The surface this nanobody covers lies mostly near the C-terminus of its target, a bacterial DUF4406 domain-containing protein. There a helix ends, turns through a short loop and continues as a strand rich in isoleucine, with residues from earlier in the chain lying alongside.

Target sequence: MGGCKIKERIYISGAITGTFDYIDRFAKAQKRLEEQGYSVINPVSVNSAMPNDTSYEEYMEMAFTMLGMCGSIYMLSGWEKSCGANREYGYALAKDKIIIMEEAE

Starting nanobody: EVQLVESGGGLVQAGGSLRLSCAASGFTFPPRRMYWYRQAPGKEREWVAAINTSGYALYADSVKGRFTISRDNSKNTVYLQMNSLKPEDTAVYYCNVTAKERGGRYGSYWGQGTQVTVSS

Folding the sequences together gives this model.
Amino acid sequence: MGGCKIKERIYISGAITGTFDYIDRFAKAQKRLEEQGYSVINPVSVNSAMPNDTSYEEYMEMAFTMLGMCGSIYMLSGWEKSCGANREYGYALAKDKIIIMEEAE
Amino acid sequence: EVQLVESGGGLVQAGGSLRLSCAASGFTFPPRRMYWYRQAPGKEREWVAAINTSGYALYADSVKGRFTISRDNSKNTVYLQMNSLKPEDTAVYYCNVTAKERGGRYGSYWGQGTQVTVSS
Repeated sequence: MGGCKIKERIYISGAITGTFDYIDRFAKAQKRLEEQGYSVINPVSVNSAMPNDTSYEEYMEMAFTMLGMCGSIYMLSGWEKSCGANREYGYALAKDKIIIMEEAE
Repeated sequence: EVQLVESGGGLVQAGGSLRLSCAASGFTFPPRRMYWYRQAPGKEREWVAAINTSGYALYADSVKGRFTISRDNSKNTVYLQMNSLKPEDTAVYYCNVTAKERGGRYGSYWGQGTQVTVSS
């Protein structure tokens, strides 16, 4: 019964609104981060279980709780256009989280 | 006046070790997150490692298990211990911080860089 190696936990932040397939973008990022050994919180997956009448502020409250559980945040390219992602970025700055940016291709 | 001064680079044989240092001074607010980046000839600058004020650290996949980032908060200094060096690690290594400026904005600050050359 050996001790468990604690994985670094990371929260994925990025734009959800628009015409792009954001579900796929978050899922691909999650897979890549898991392959690198991270424990990943993907808010798209978590939020998908919420009732249809969940408010924006309720989603943001959940997001800050989830991000609070993580030592780091992974910012998907294009996040600067998202109000929610900007709020998460500001939280990360204030809370001494390590911030890693996805590189645009 | 903000300064980031890297040192400790040099020429080393493959399999060898180096320890880089970066001393930070002149900040209005103490830097929290500190980063190491590197840039090889003809390539884009890439992230190597990061550390927050409590010592929580992350690494690029290419250096995990070989490099260790650490810091001394009393000296505002970040270190990069590089072991099992490979020729692919040859690059200029840069210290980077994101720090709060007057007026509440965050600025990005870079050192001059220190050359690491790993020979086969």

Every structure and every change in binding described here comes from a computer model, and none is measured. Residues are numbered sequentially along each chain, without an antibody numbering scheme. Each round alters the parent sequence, meaning the best design so far.

## Round 1: Y35W+L58Q

The binder's Y35, in CDR1, hydrogen-bonds to the backbone of target I99, while L58, in CDR2, rests against target E8, Y38 and I98. What does Y35W+L58Q do to these contacts?

Predicted binding is much weaker, and the model cannot place the variant reliably. Tryptophan lacks the tyrosine hydroxyl and glutamine makes a hydrophobic contact polar, so either substitution could be responsible.

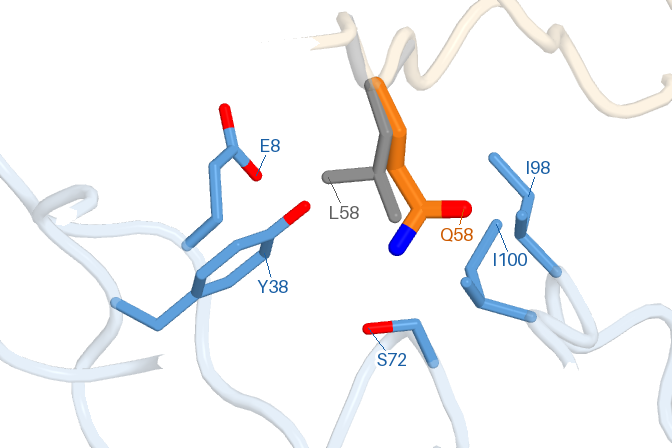
L58Q, laid onto the parent's pose, near target E8, Y38, S72, I98 and I100, with the old side chain gray, the new one orange and target residues blue. Each close-up shows one of several predicted models, with close polar atoms joined by dashes; the discussion ignores those that don't recur across predictions.

## Round 2: Y35G

What happens with Y35G alone, which removes the side chain that reaches the backbone of target I99?

Predicted binding weakens, and no dependable binding arrangement emerges. Neither replacement tried here has a hydroxyl, which suggests that the tyrosine's hydrogen bond is useful.

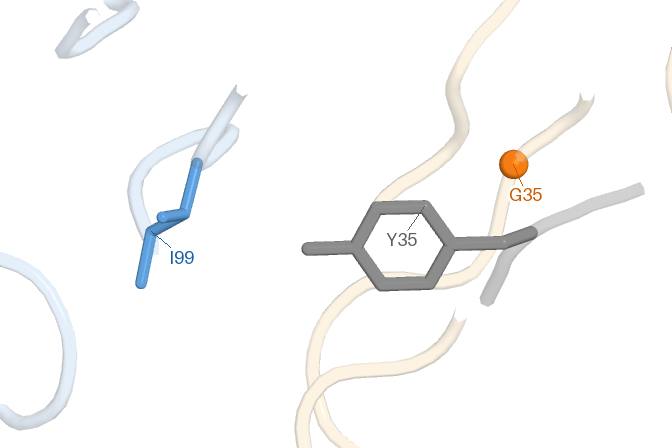
Y35G beside target I99.

## Round 3: I51L

The binder's I51, in CDR2, only grazes target I98. Does swapping it for its isomer, I51L, matter?

It does: predicted binding is far weaker, and the docking becomes uncertain. So faint a contact does not explain this, though the different branching might disturb the shape of CDR2.

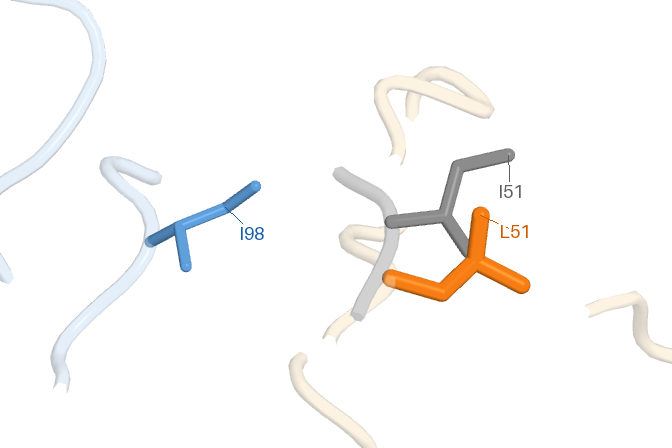
I51L beside target I98.

## Round 4: R32K

In CDR1, R32 donates a hydrogen bond to the backbone of target A94, at the end of the helix. How does R32K, a smaller side chain of the same charge, compare?

Predicted binding is stronger, and R32K enters the parent sequence. Lysine keeps the bond to A94, so the contacts do not explain the gain. Its compact amino group may simply fit more easily against the helix end.

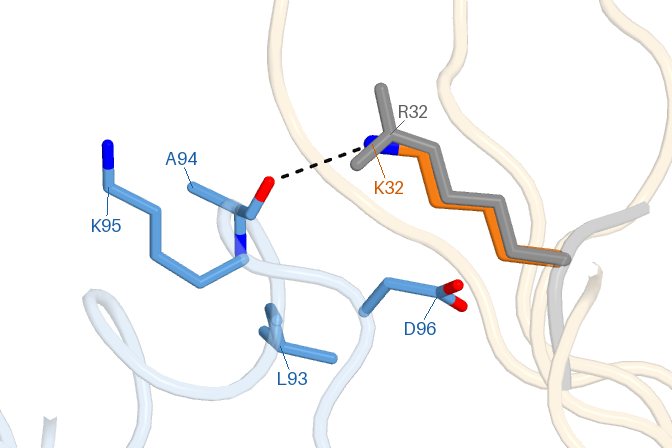
R32K near target L93, A94, K95 and D96.

## Round 5: Y59E

The binder's Y59, in CDR2, makes only a glancing contact with target Y38. What follows when Y59E trades its ring for a negative charge?

The result is weaker predicted binding, with no settled position on the target. The lost contact seems too slight to account for that, and the ring may instead support the nanobody's own structure.

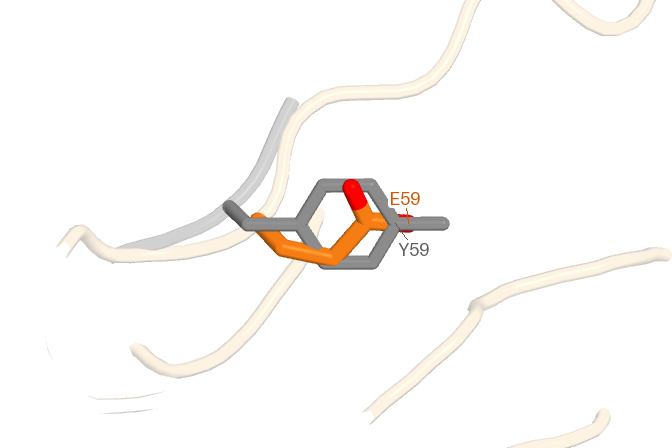
Y59E, with no target residue close enough to be drawn.

## Round 6: K32L

The parent's K32 hydrogen-bonds to the backbone of target A94. How does the uncharged, hydrophobic leucine of K32L fare there?

Predicted binding becomes much weaker, and the model loses confidence in the complex. Arginine and lysine can both offer a hydrogen bond and a positive charge to the exposed carbonyls at a helix end. Leucine offers neither, which is the likely cause.

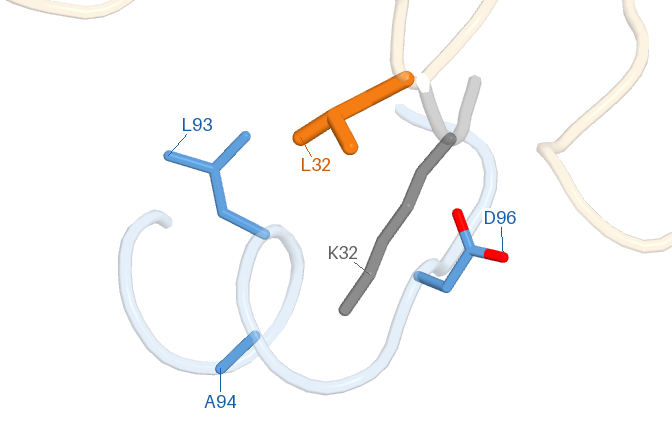
K32L near target L93, A94 and D96.

## Round 7: N52K

In CDR2, N52 lies against target D96 and hydrogen-bonds to its backbone. What comes of N52K, which puts a positive charge near this aspartate?

Far weaker binding is predicted, without a trustworthy arrangement of the two proteins. Lysine is probably too long to reproduce the short amide's backbone bond, and an opposite charge nearby does not appear to compensate.

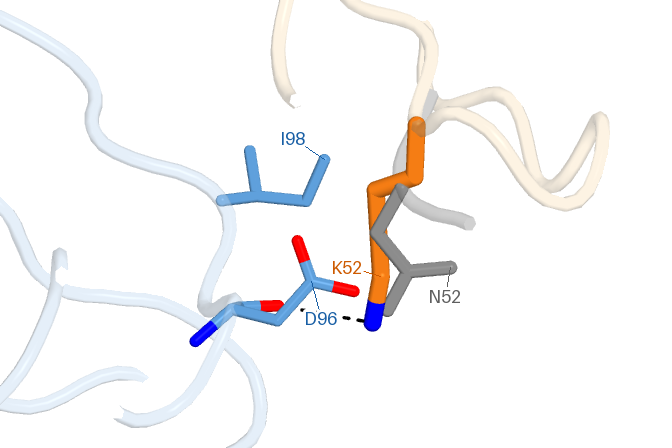
N52K near target D96 and I98.

## Round 8: L58Y

In the current parent, L58 sits among target E8, Y38, I98 and I100. How does this patch respond to the larger, aromatic side chain of L58Y?

Predicted binding is much weaker, and the variant cannot be docked with confidence. A rigid ring may not fit the space that leucine fills, although the added hydroxyl could also be at fault.

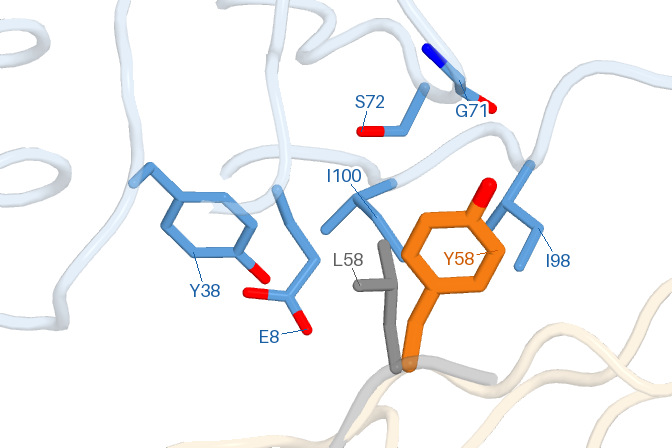
L58Y, laid onto the parent's pose, near target E8, Y38, G71, S72, I98 and I100.

## Round 9: Y106W

From CDR3, Y106 leans on L93 in the target's helix. What does the broader ring of Y106W bring?

It brings weaker predicted binding. W106 makes no lasting contact with the target, and the binder's R33 loses its hydrogen bond to the backbone of target A92. The larger ring seems unable to take tyrosine's place and may unsettle CDR1 too.

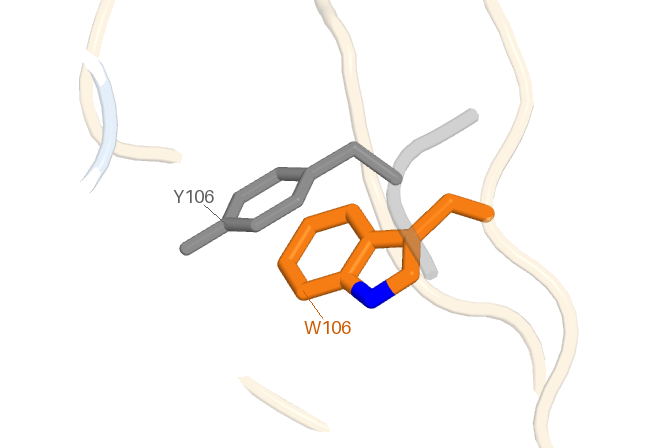
Y106W, with the old binder laid onto the new pose and no target residue close enough to be drawn.

## Round 10: Y56L+A57S

In CDR2, Y56 covers target E8, G71 and I98, while A57 just brushes I98. Where does Y56L+A57S lead?

Predicted binding is stronger, and both substitutions are carried forward. L56 covers the same target residues, and S57 still only brushes I98. Elsewhere, the binder's N52 gains contact with I98, while R33 loses its salt bridge to target D96 and its packing against K97 and I98. CDR2 may sit more snugly on the strand, but neither substitution can be credited alone.

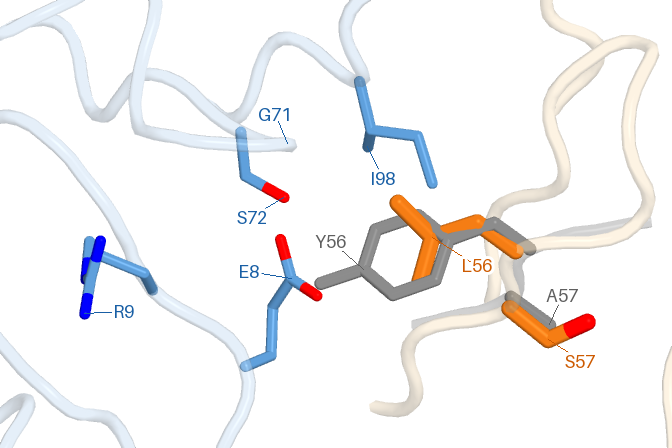
Y56L+A57S near target E8, R9, G71, S72 and I98.

## Round 11: R33I

The binder's R33, in CDR1, hydrogen-bonds to the backbone of target A92, L93 and K97, and lies along L93 and I99. With both polar and hydrophobic partners here, how does R33I do?

Binding is predicted to be far weaker, and the model finds no convincing placement. Isoleucine's side chain cannot donate hydrogen bonds, so it probably leaves the target's backbone carbonyls without a partner.

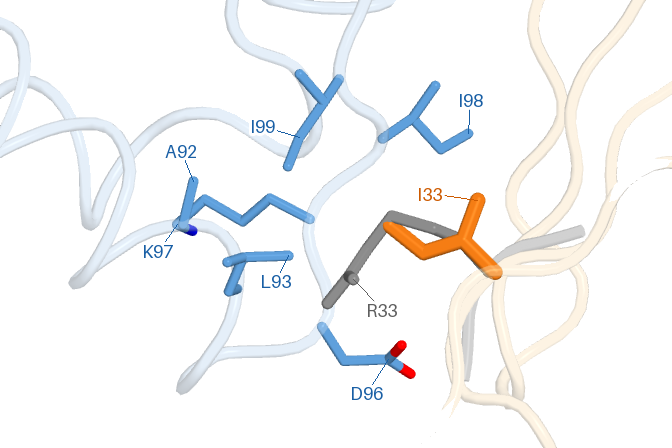
R33I near target A92, L93, D96, K97, I98 and I99.

## Round 12: R33Q

R33Q replaces the same arginine, bonded to the backbone of target A92, L93 and K97, with a shorter, neutral amide. What is the effect?

Predicted binding grows stronger, and R33Q joins the parent sequence. Q33 keeps the bonds to A92 and K97 and now nestles against D96 and K97. It gives up L93 and I99, while the binder's N52 and L58 lose contact with target I98 and I100, respectively. Together with R33I, this suggests that the position needs a hydrogen-bond donor but can do without a charge.

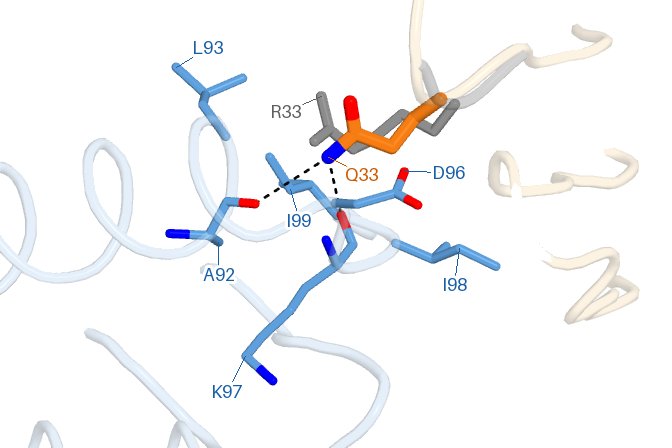
R33Q near target A92, L93, D96, K97, I98 and I99.

## Round 13: L58F

The binder's L58 still touches target E8, Y38 and I98. How does L58F, a ring without a hydroxyl, suit them?

Once again predicted binding is much weaker, with the complex left in doubt. Tyrosine's hydroxyl was therefore probably not the main problem in round 8. The size or flat shape of the ring is a likelier one.

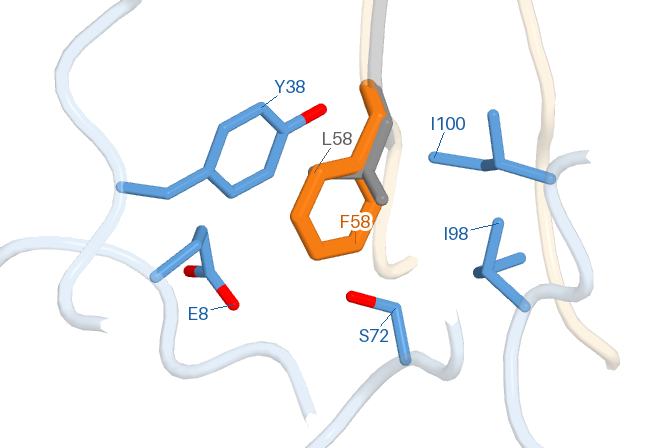
L58F near target E8, Y38, S72, I98 and I100.

## Round 14: L58K+Y59W

L58K+Y59W puts a positive charge where leucine meets target E8, Y38 and I98, and enlarges the ring that skims Y38. What does the pair do?

It makes predicted binding far weaker, and no reliable docking results. Lysine could in principle pair with E8, but holding its charge against Y38 and I98 may be costly. The tryptophan's share cannot be separated out.

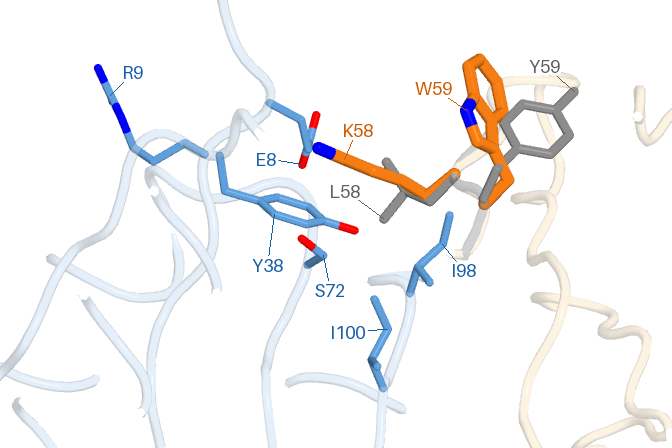
L58K+Y59W, laid onto the parent's pose, near target E8, R9, Y38, S72, I98 and I100.

## Round 15: F29S

The binder's F29, in CDR1, has no persistent contact with the target. Does F29S, a change to a small polar side chain, make a difference?

Predicted binding is about the same, so the parent keeps F29. Serine also stays clear of the target, which probably explains the indifference. The binder's N52 picks up contact with target I98, and Y106 with A94, to no evident benefit.

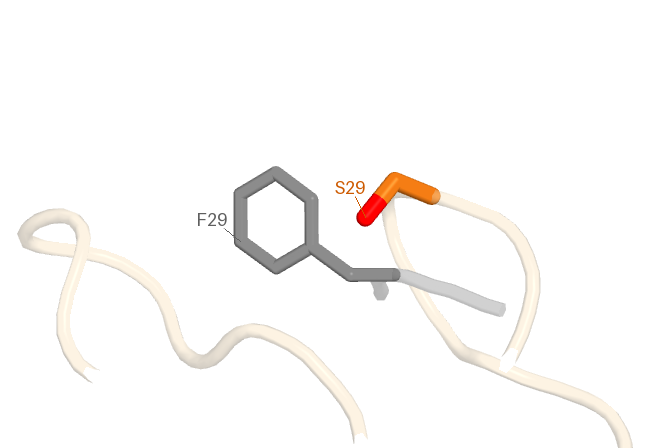
F29S, with no target residue close enough to be drawn.

## Round 16: L58H+Y106K

The binder's L58 lies on target E8, Y38 and I98, and Y106 on L93. What happens when L58H+Y106K places a polar ring at the first site and a charged chain at the second?

Much weaker binding is predicted, and the nanobody's position is uncertain. Both substitutions make a hydrophobic contact more polar, and either or both could explain the loss.

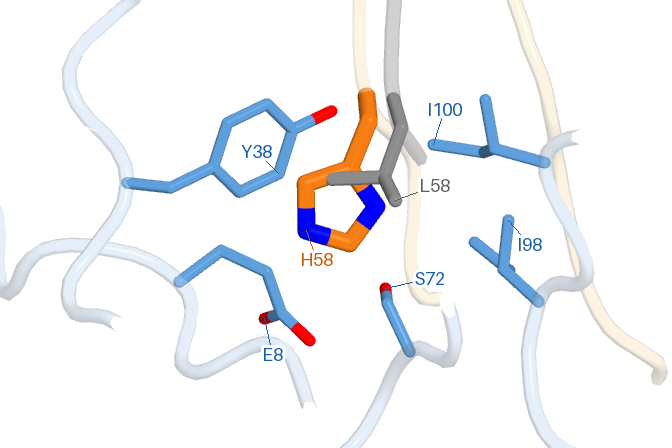
L58H near target E8, Y38, S72, I98 and I100.

## What the target asks of a binder

The best design is the one from round 12, carrying R32K+R33Q+Y56L+A57S. Its predicted binding is much stronger than that of the starting nanobody, and its interface is modelled with confidence.

Final sequence: EVQLVESGGGLVQAGGSLRLSCAASGFTFPPKQMYWYRQAPGKEREWVAAINTSGLSLYADSVKGRFTISRDNSKNTVYLQMNSLKPEDTAVYYCNVTAKERGGRYGSYWGQGTQVTVSS

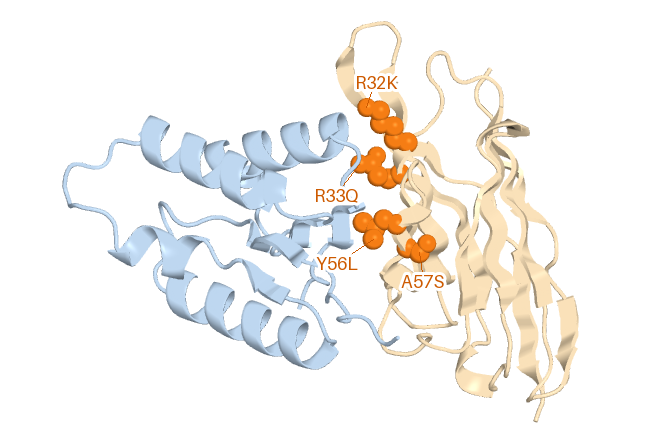
The final complex, with the target pale blue, the binder pale orange and side chains that differ from the start as orange spheres.

The predictions favor hydrogen bonds to the target's exposed backbone from A92 to I99. On the binder, that means lysine at 32 for A94, glutamine at 33 for A92 and K97, tyrosine at 35 for I99, and asparagine at 52 for D96. The binder's T53, never varied, also bonds to D96.

Around target E8, Y38, G71 and I98, they favor moderately sized hydrophobic side chains: leucine at binder position 58, and leucine at 56 as tested together with serine at 57. Tyrosine is preferred at 106, against target L93. The binder's W47 and A50 add packing on target I100 and I98, though neither was tested.

The predictions argue against aliphatic residues at binder positions 32 and 33, lysine at 52, tryptophan at 106 and aromatic rings at 58. Polar residues at 58 also appear only in variants with weaker predicted binding, though always alongside another substitution. Finally, they favor leaving the binder's I51 and Y59 in place, even though both make so little contact with the target.